Tuning an antibody Fv against a DUF1292 protein

The target was a DUF1292 domain-containing protein from Clostridiaceae, possibly a single domain of it: MKDKIYSFRNENGDLLSYIVKEQLSVNSNDYIIMTPEKNKSKIEVYKYNYDEDNEALELVDDEKTIKMLKTISKVM

The starting Fv, with heavy chain (HC) and light chain (LC) each numbered sequentially: VH: EVQLQQSGAELVKPGASVKLSCKASGYTITDLFIHWVKQRPGQGLEWIGLIFPDNGFQYYNEKFKTRATLTVDKSSSTAYMQLSSLTSEDSAVYYCARQDLWSDDFAMDVWGTGTTVTVSS VL: QIVLTQSPALMAASPGEKVTITCSVSSSISKSGLHWYQQKSETSPKPWIYGTSNLASGVPIRFSGSGSGTSYSLTISSLEAEDAATYYCQQSYSALRTFGGGTKLEIK

This is the structural model for those sequences.
Amino acid sequence: MKDKIYSFRNENGDLLSYIVKEQLSVNSNDYIIMTPEKNKSKIEVYKYNYDEDNEALELVDDEKTIKMLKTISKVM
Amino acid sequence: EVQLQQSGAELVKPGASVKLSCKASGYTITDLFIHWVKQRPGQGLEWIGLIFPDNGFQYYNEKFKTRATLTVDKSSSTAYMQLSSLTSEDSAVYYCARQDLWSDDFAMDVWGTGTTVTVSS
Amino acid sequence: QIVLTQSPALMAASPGEKVTITCSVSSSISKSGLHWYQQKSETSPKPWIYGTSNLASGVPIRFSGSGSGTSYSLTISSLEAEDAATYYCQQSYSALRTFGGGTKLEIK
Repeated sequence: MKDKIYSFRNENGDLLSYIVKEQLSVNSNDYIIMTPEKNKSKIEVYKYNYDEDNEALELVDDEKTIKMLKTISKVM
Repeated sequence: EVQLQQSGAELVKPGASVKLSCKASGYTITDLFIHWVKQRPGQGLEWIGLIFPDNGFQYYNEKFKTRATLTVDKSSSTAYMQLSSLTSEDSAVYYCARQDLWSDDFAMDVWGTGTTVTVSS
Repeated sequence: QIVLTQSPALMAASPGEKVTITCSVSSSISKSGLHWYQQKSETSPKPWIYGTSNLASGVPIRFSGSGSGTSYSLTISSLEAEDAATYYCQQSYSALRTFGGGTKLEIK
């Protein structure tokens, strides 16, 4: 099956593409674990931010949250 | 130094519930996970689930998910496991065990003293 | 579910002998997620070896652990009477933690 790809544009208009590795739900928060297509050795964690009219991804850089997710993740 | 003190033996009737306690001393019950493990007489170890006290996150072995409930009281540094609809299959020693959040191995590095539950038939 | 299969289930050996206990894992895991516990009769399991090869505090240096992928082992270089116990392997690689069936080690 094909990898799931998430793509968005940064403030400079550059297209950034990520390979989706895992999605996890923890205490009403939804997380997506992705690896940049350009650097497949890097794993990044994003949190879904459900604003009223849109769905946005917010980089998780809180070390405690990342460690908690690692305890139950299949890919981290 | 670091200790997990478990509640005393329980004798219960089939169909009842039991609530087991696991009190941490020597540290704050934050930045760690509390695991629960079952051991029947002469049998191996079976993992029930874990709780992250900081935010109450729980993750269960599917085998126990409908009957086991993990909770924590942070003010008393005490974790609890409630097990409902008891049968003779639930007669066992139940352990709590700690996993340090910051370790990279995710090992259960401190184990409690165990609570023996006997379900009378 | 990741299944851990220990071998042998039961063994007896004499003081001074080299003892090796194996743990076979149903799919490849990281070495950091494979652990060993010692349990003596009517006591709690004790952390013994973590991350395949790291001895827990107080564990005698005659114990060692090794392995990778699907094959792991615990070795006692020269058996002592106090080593009689049941040894369990356990994996923390997956969210669903699982244990091996145990190896009961007796002293002849």

All structures and effects on binding here were computed, so they are plausible estimates and not measurements.

In silico, the first trial, HC P53A + HC G56A, raised affinity for the target. Both positions lay in CDR-H2. HC P53 had no lasting contact and HC G56 only grazed target N27, and neither alanine kept hold of anything, so the contacts did not explain the gain. An effect on the shape or flexibility of the loop was possible. Both replacements were carried forward.

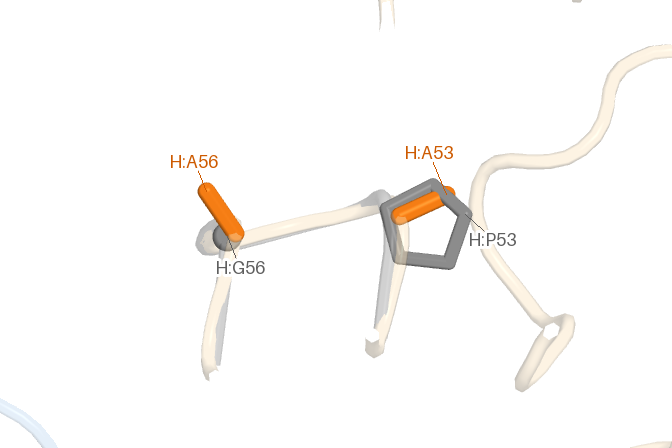
HC P53A and HC G56A, with old side chains in gray and new ones in orange; target residues, blue in the close-ups, are too distant to be drawn here. Only one of the repeated predictions is pictured each time, with dashes for its possible hydrogen bonds; the description keeps to bonds found in a majority of the models.

With HC F52I + HC D104Q, predicted binding fell far below the running best. HC F52, in CDR-H2, had rested against target M68, and HC D104, in CDR-H3, had formed a salt bridge with target K67. The variant could not be placed reliably, so its new contacts were unknown. Isoleucine lacks the flat ring that suits a methionine, and glutamine lacks the charge that attracts a lysine, but the two effects could not be separated.

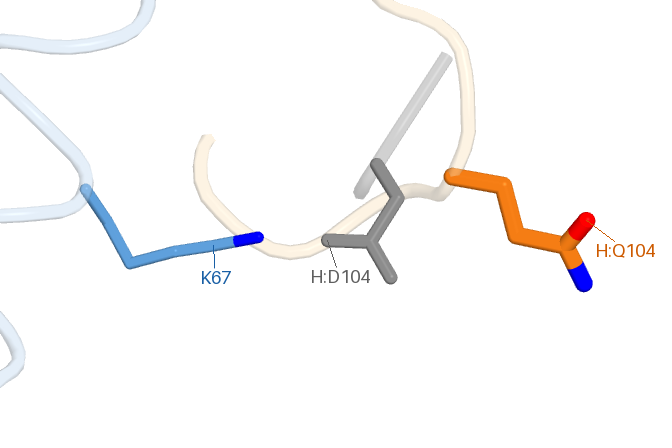
HC D104Q with target K67, superimposed on the earlier design's pose.

As for HC D31Y + HC F57N, modelled binding suffered badly. HC D31, in CDR-H1, had paired with the charge of target K64, while HC F57, in CDR-H2, had covered target V26 and I72. No dependable pose emerged. Tyrosine removed a negative charge beside a lysine, and asparagine offered a small polar group to a hydrophobic patch, so either could have been costly.

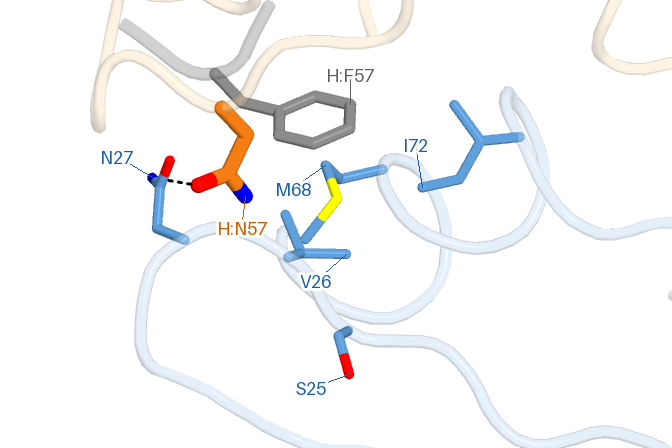
HC F57N with target S25, V26, N27, M68 and I72.

My read of the prediction for HC T30W + HC F52R was a large loss in affinity. HC T30, in CDR-H1, had only brushed target K64, and HC F52 had lain on target M68. The variant's position on the target was uncertain. I suspected that tryptophan crowded the edge of the site, or that arginine was a poor partner for methionine and brought positive charge too near target K64.

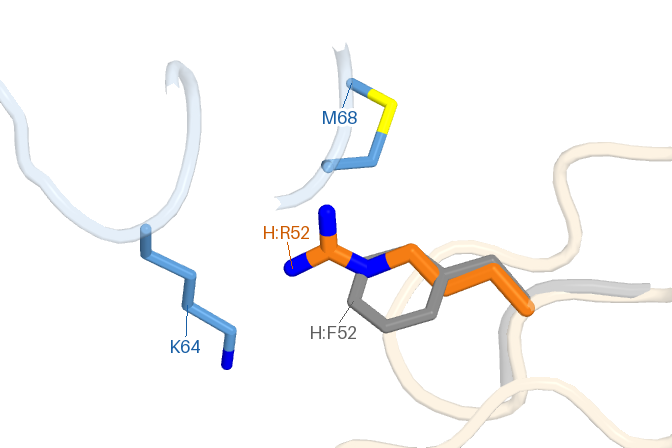
HC F52R with target K64 and M68, overlaid on the earlier design's pose.

The HC L101I + LC Y93Q change seemed to help predicted binding. In CDR-H3, HC L101 had leaned on target K64, K67 and M68, and the isoleucine kept the lysines, whose long carbon stems can support a hydrophobic side chain, while releasing the methionine. In CDR-L3, LC Y93 had scarcely reached target S73 and K74, whereas the glutamine hydrogen-bonded to the backbone of target K74. Elsewhere, HC F33 gained contact with target I72 and HC F106 lost target T71. The new hydrogen bond was an attractive explanation, though it was not tested alone. Both replacements joined the running best.

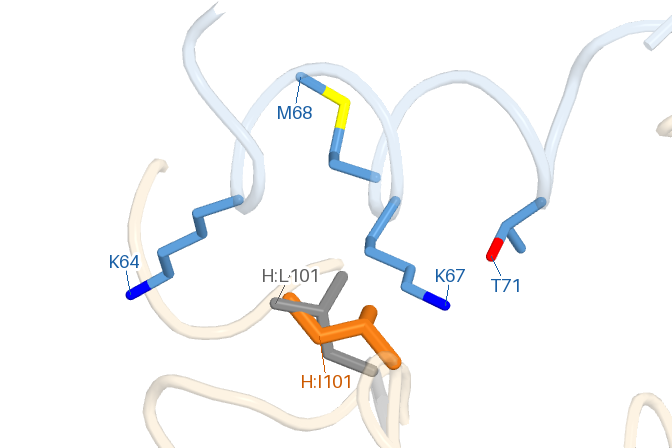
HC L101I with target K64, K67, M68 and T71.

By computation, HC N55Y + LC Q93Y lowered affinity sharply. HC N55, in CDR-H2, had made a backbone hydrogen bond with target N27, and LC Q93 had held the backbone of target K74. The variant gave no trustworthy pose. Because earlier designs had docked with tyrosine at LC 93, the bulky ring at HC 55 was the likelier problem, although undoing the glutamine may have contributed.

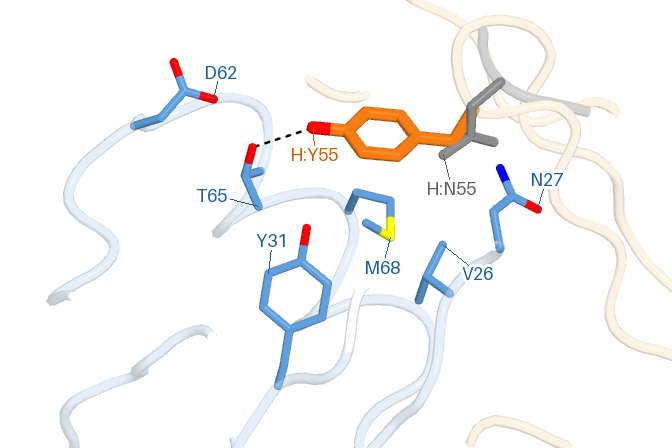
HC N55Y with target V26, N27, Y31, D62, T65 and M68.

HC Q99D + HC W102D left predicted binding well down on the running best. Both sat in CDR-H3, where HC Q99 had touched and hydrogen-bonded to target T71, and HC W102 had spread over target E63, K64 and K67. The model found no convincing placement. Aspartate might look suitable near lysines, but it could not replace the broad face of tryptophan and may have been repelled by target E63. At HC 99, it also put a charge where a neutral amide had served.

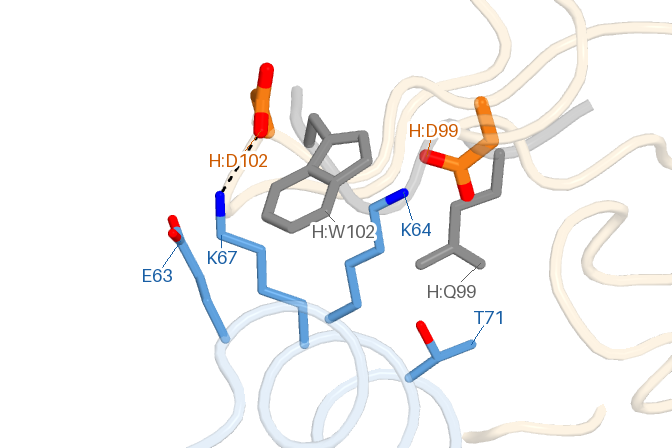
HC W102D and HC Q99D with target E63, K64, K67 and T71.

In the case of HC I101Q + LC A95L, computed binding worsened greatly. HC I101 had sat against target K64 and K67, and LC A95, in CDR-L3, against target I72. With no reliable pose, I could only infer that glutamine was too polar for the lysine stems, or that leucine overfilled a space suited to a methyl group.

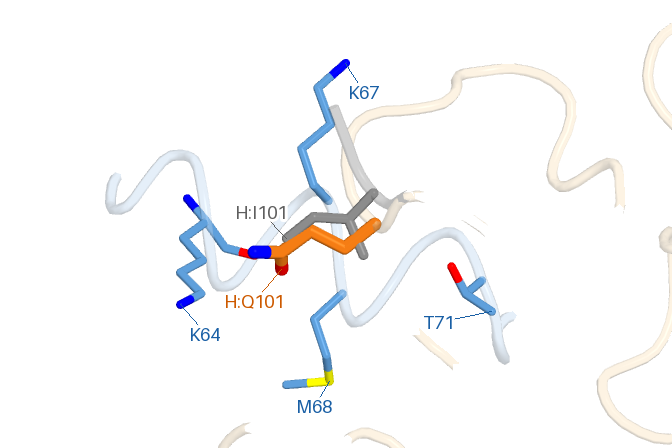
HC I101Q with target K64, K67, M68 and T71, superimposed on the earlier design's pose.

I read HC D31W + LC Q93D as a probable steep drop in modelled affinity. The old residues had supplied a salt bridge to target K64 and a hydrogen bond to the backbone of target K74, respectively, and the new ones could not be located with confidence. Tryptophan cannot form that salt bridge. Aspartate is shorter than glutamine and normally cannot donate a hydrogen bond, which would matter if the partner was a backbone carbonyl.

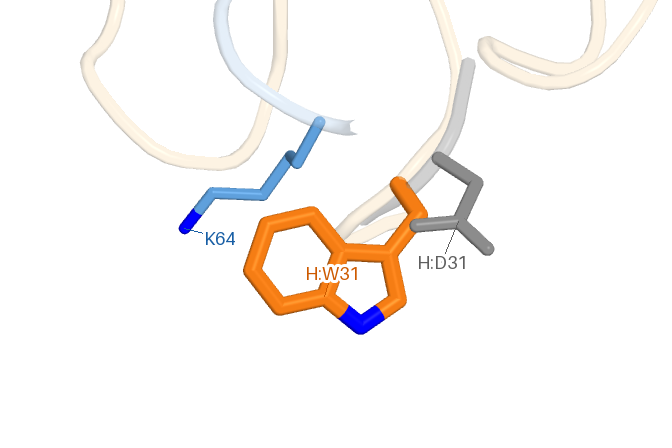
HC D31W with target K64.

The HC D31W + HC F57N change appeared to hurt predicted binding severely. It removed the acid facing target K64 along with the ring that, in the running best, covered target V26, N27 and I72. Again the pose was unresolved. Each replacement had already appeared in another poorly scoring pair, which cast suspicion on both without isolating either.

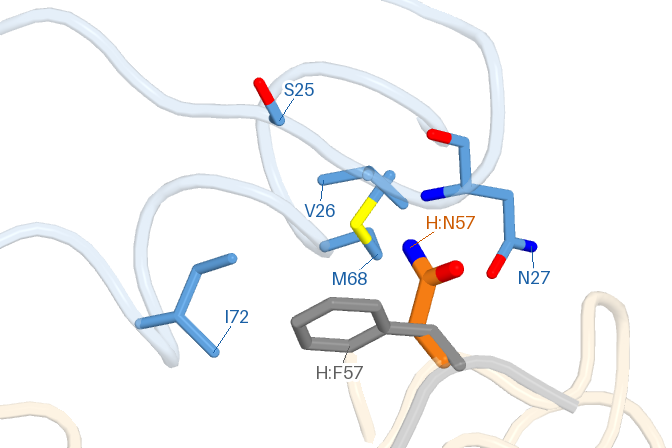
HC F57N with target S25, V26, N27, M68 and I72, overlaid on the earlier design's pose.

In the model, HC F33L + LC R97S reduced affinity by a wide margin. HC F33, in CDR-H1, had spanned target M68, T71 and I72, but leucine reached only T71. LC R97, in CDR-L3, had hydrogen-bonded to the backbone of target T71, while serine made no stable contact. The hydrogen bonds from HC Q99 to target T71 and from LC Q93 to target K74 also disappeared. Shortening these side chains apparently loosened the whole grip on the end of the target's helix.

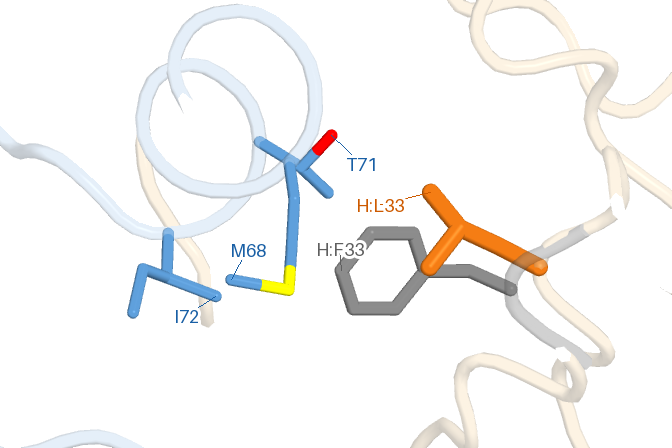
HC F33L with target M68, T71 and I72.

For HC D54N + HC F57T, expected binding was far below the running best. HC D54, in CDR-H2, had lain against target K64 and formed a salt bridge with it, and HC F57 had covered target V26, N27 and I72. No firm pose was obtained. Asparagine kept the shape of aspartate without its charge, and threonine gave up most of the ring's surface, so both were plausible causes.

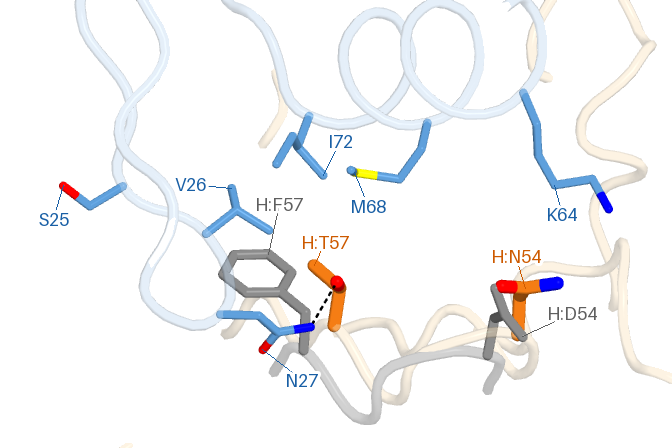
HC F57T and HC D54N with target S25, V26, N27, K64, M68 and I72.

When it came to HC F33Y + HC F57Y, predicted binding improved. HC Y33 retained the phenylalanine's contacts with target M68, T71 and I72 and added a hydrogen bond to the backbone of M68. HC Y57 stayed on target V26 and I72 but left N27, and HC D54 lost its packing against target K64 while keeping the salt bridge. Preserving the rings while adding a hydrogen bond probably helped, though the credit belonged to the pair. Both tyrosines were carried forward.

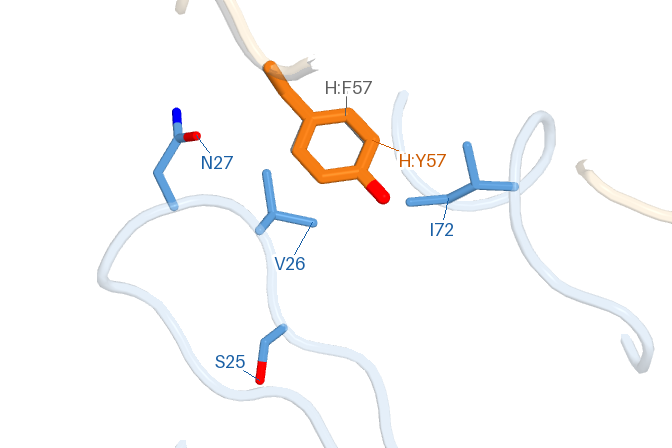
HC F57Y with target S25, V26, N27 and I72.

My reading of HC A107Y + LC G33S was probably no real difference in computed affinity. Neither position, in CDR-H3 and CDR-L1 respectively, held the target before or after, which may be why larger side chains were tolerated. HC T30 gained a backbone hydrogen bond with target K64 and HC F106 regained target T71, without evident benefit. The running best stayed as it was.

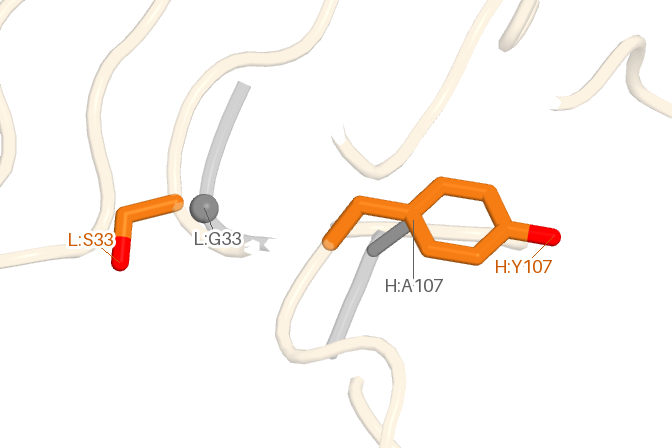
HC A107Y and LC G33S, with no target residue near enough to be drawn.

The HC Q99N + HC F106V change seemed to do next to nothing to predicted binding. Asparagine kept the hydrogen bond to target T71 but lost the glutamine's packing. In the same loop, HC F106 had touched target K70, and valine touched both K70 and T71. HC I101 picked up target M68, while the salt bridge from HC D104 to target K67 vanished. Gains and losses may have cancelled, and the pair was not kept.

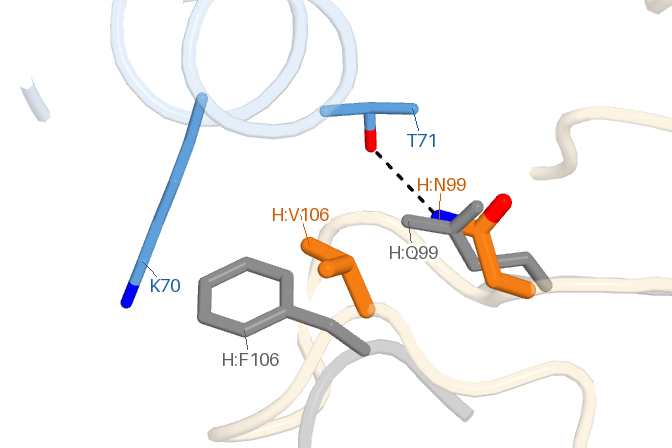
HC F106V and HC Q99N with target K70 and T71.

The best design overall came from the thirteenth trial and carried HC F33Y + HC P53A + HC G56A + HC F57Y + HC L101I + LC Y93Q. It was predicted to bind far better than the start, with moderate confidence in its interface. Its sequence: VH: EVQLQQSGAELVKPGASVKLSCKASGYTITDLYIHWVKQRPGQGLEWIGLIFADNAYQYYNEKFKTRATLTVDKSSSTAYMQLSSLTSEDSAVYYCARQDIWSDDFAMDVWGTGTTVTVSS VL: QIVLTQSPALMAASPGEKVTITCSVSSSISKSGLHWYQQKSETSPKPWIYGTSNLASGVPIRFSGSGSGTSYSLTISSLEAEDAATYYCQQSQSALRTFGGGTKLEIK

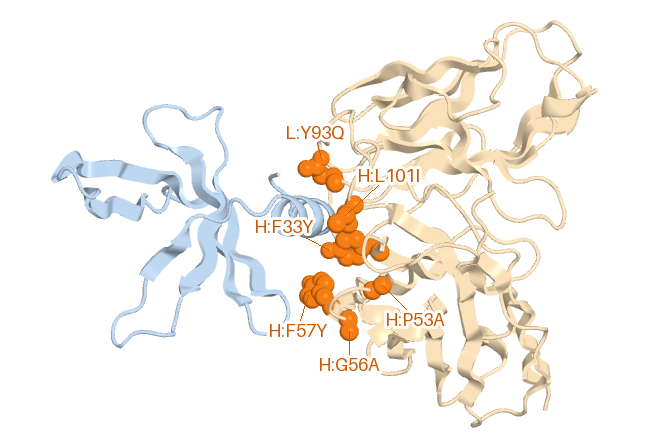
The final complex, with the target in pale blue, the binder in pale orange and side chains differing from the start as orange spheres.

With the caveat that every replacement was tested in a pair, the predictions favored a binder that wrapped the target's helix from E63 to I72 and reached the neighboring V26, N27 and K74. They favored aromatic rings at HC 33, 52 and 57 over target M68, I72 and V26, with tyrosine at HC 33 and 57. Target K64 was best served by acids at HC 31 and 54, and the stems of K64 and K67 by isoleucine at HC 101 and tryptophan at HC 102. The salt bridge from HC D104 looked more dispensable, as did the ring at HC 106.

Around the end of the helix, the predictions favored an amide at HC 99 and arginine at LC 97 for target T71, glutamine at LC 93 for the backbone of target K74, and a small residue at LC 95. They disfavored pairs that stripped the central rings, removed the acids facing target K64, made HC 101 or 102 polar, or put bulky rings at HC 30 or 55.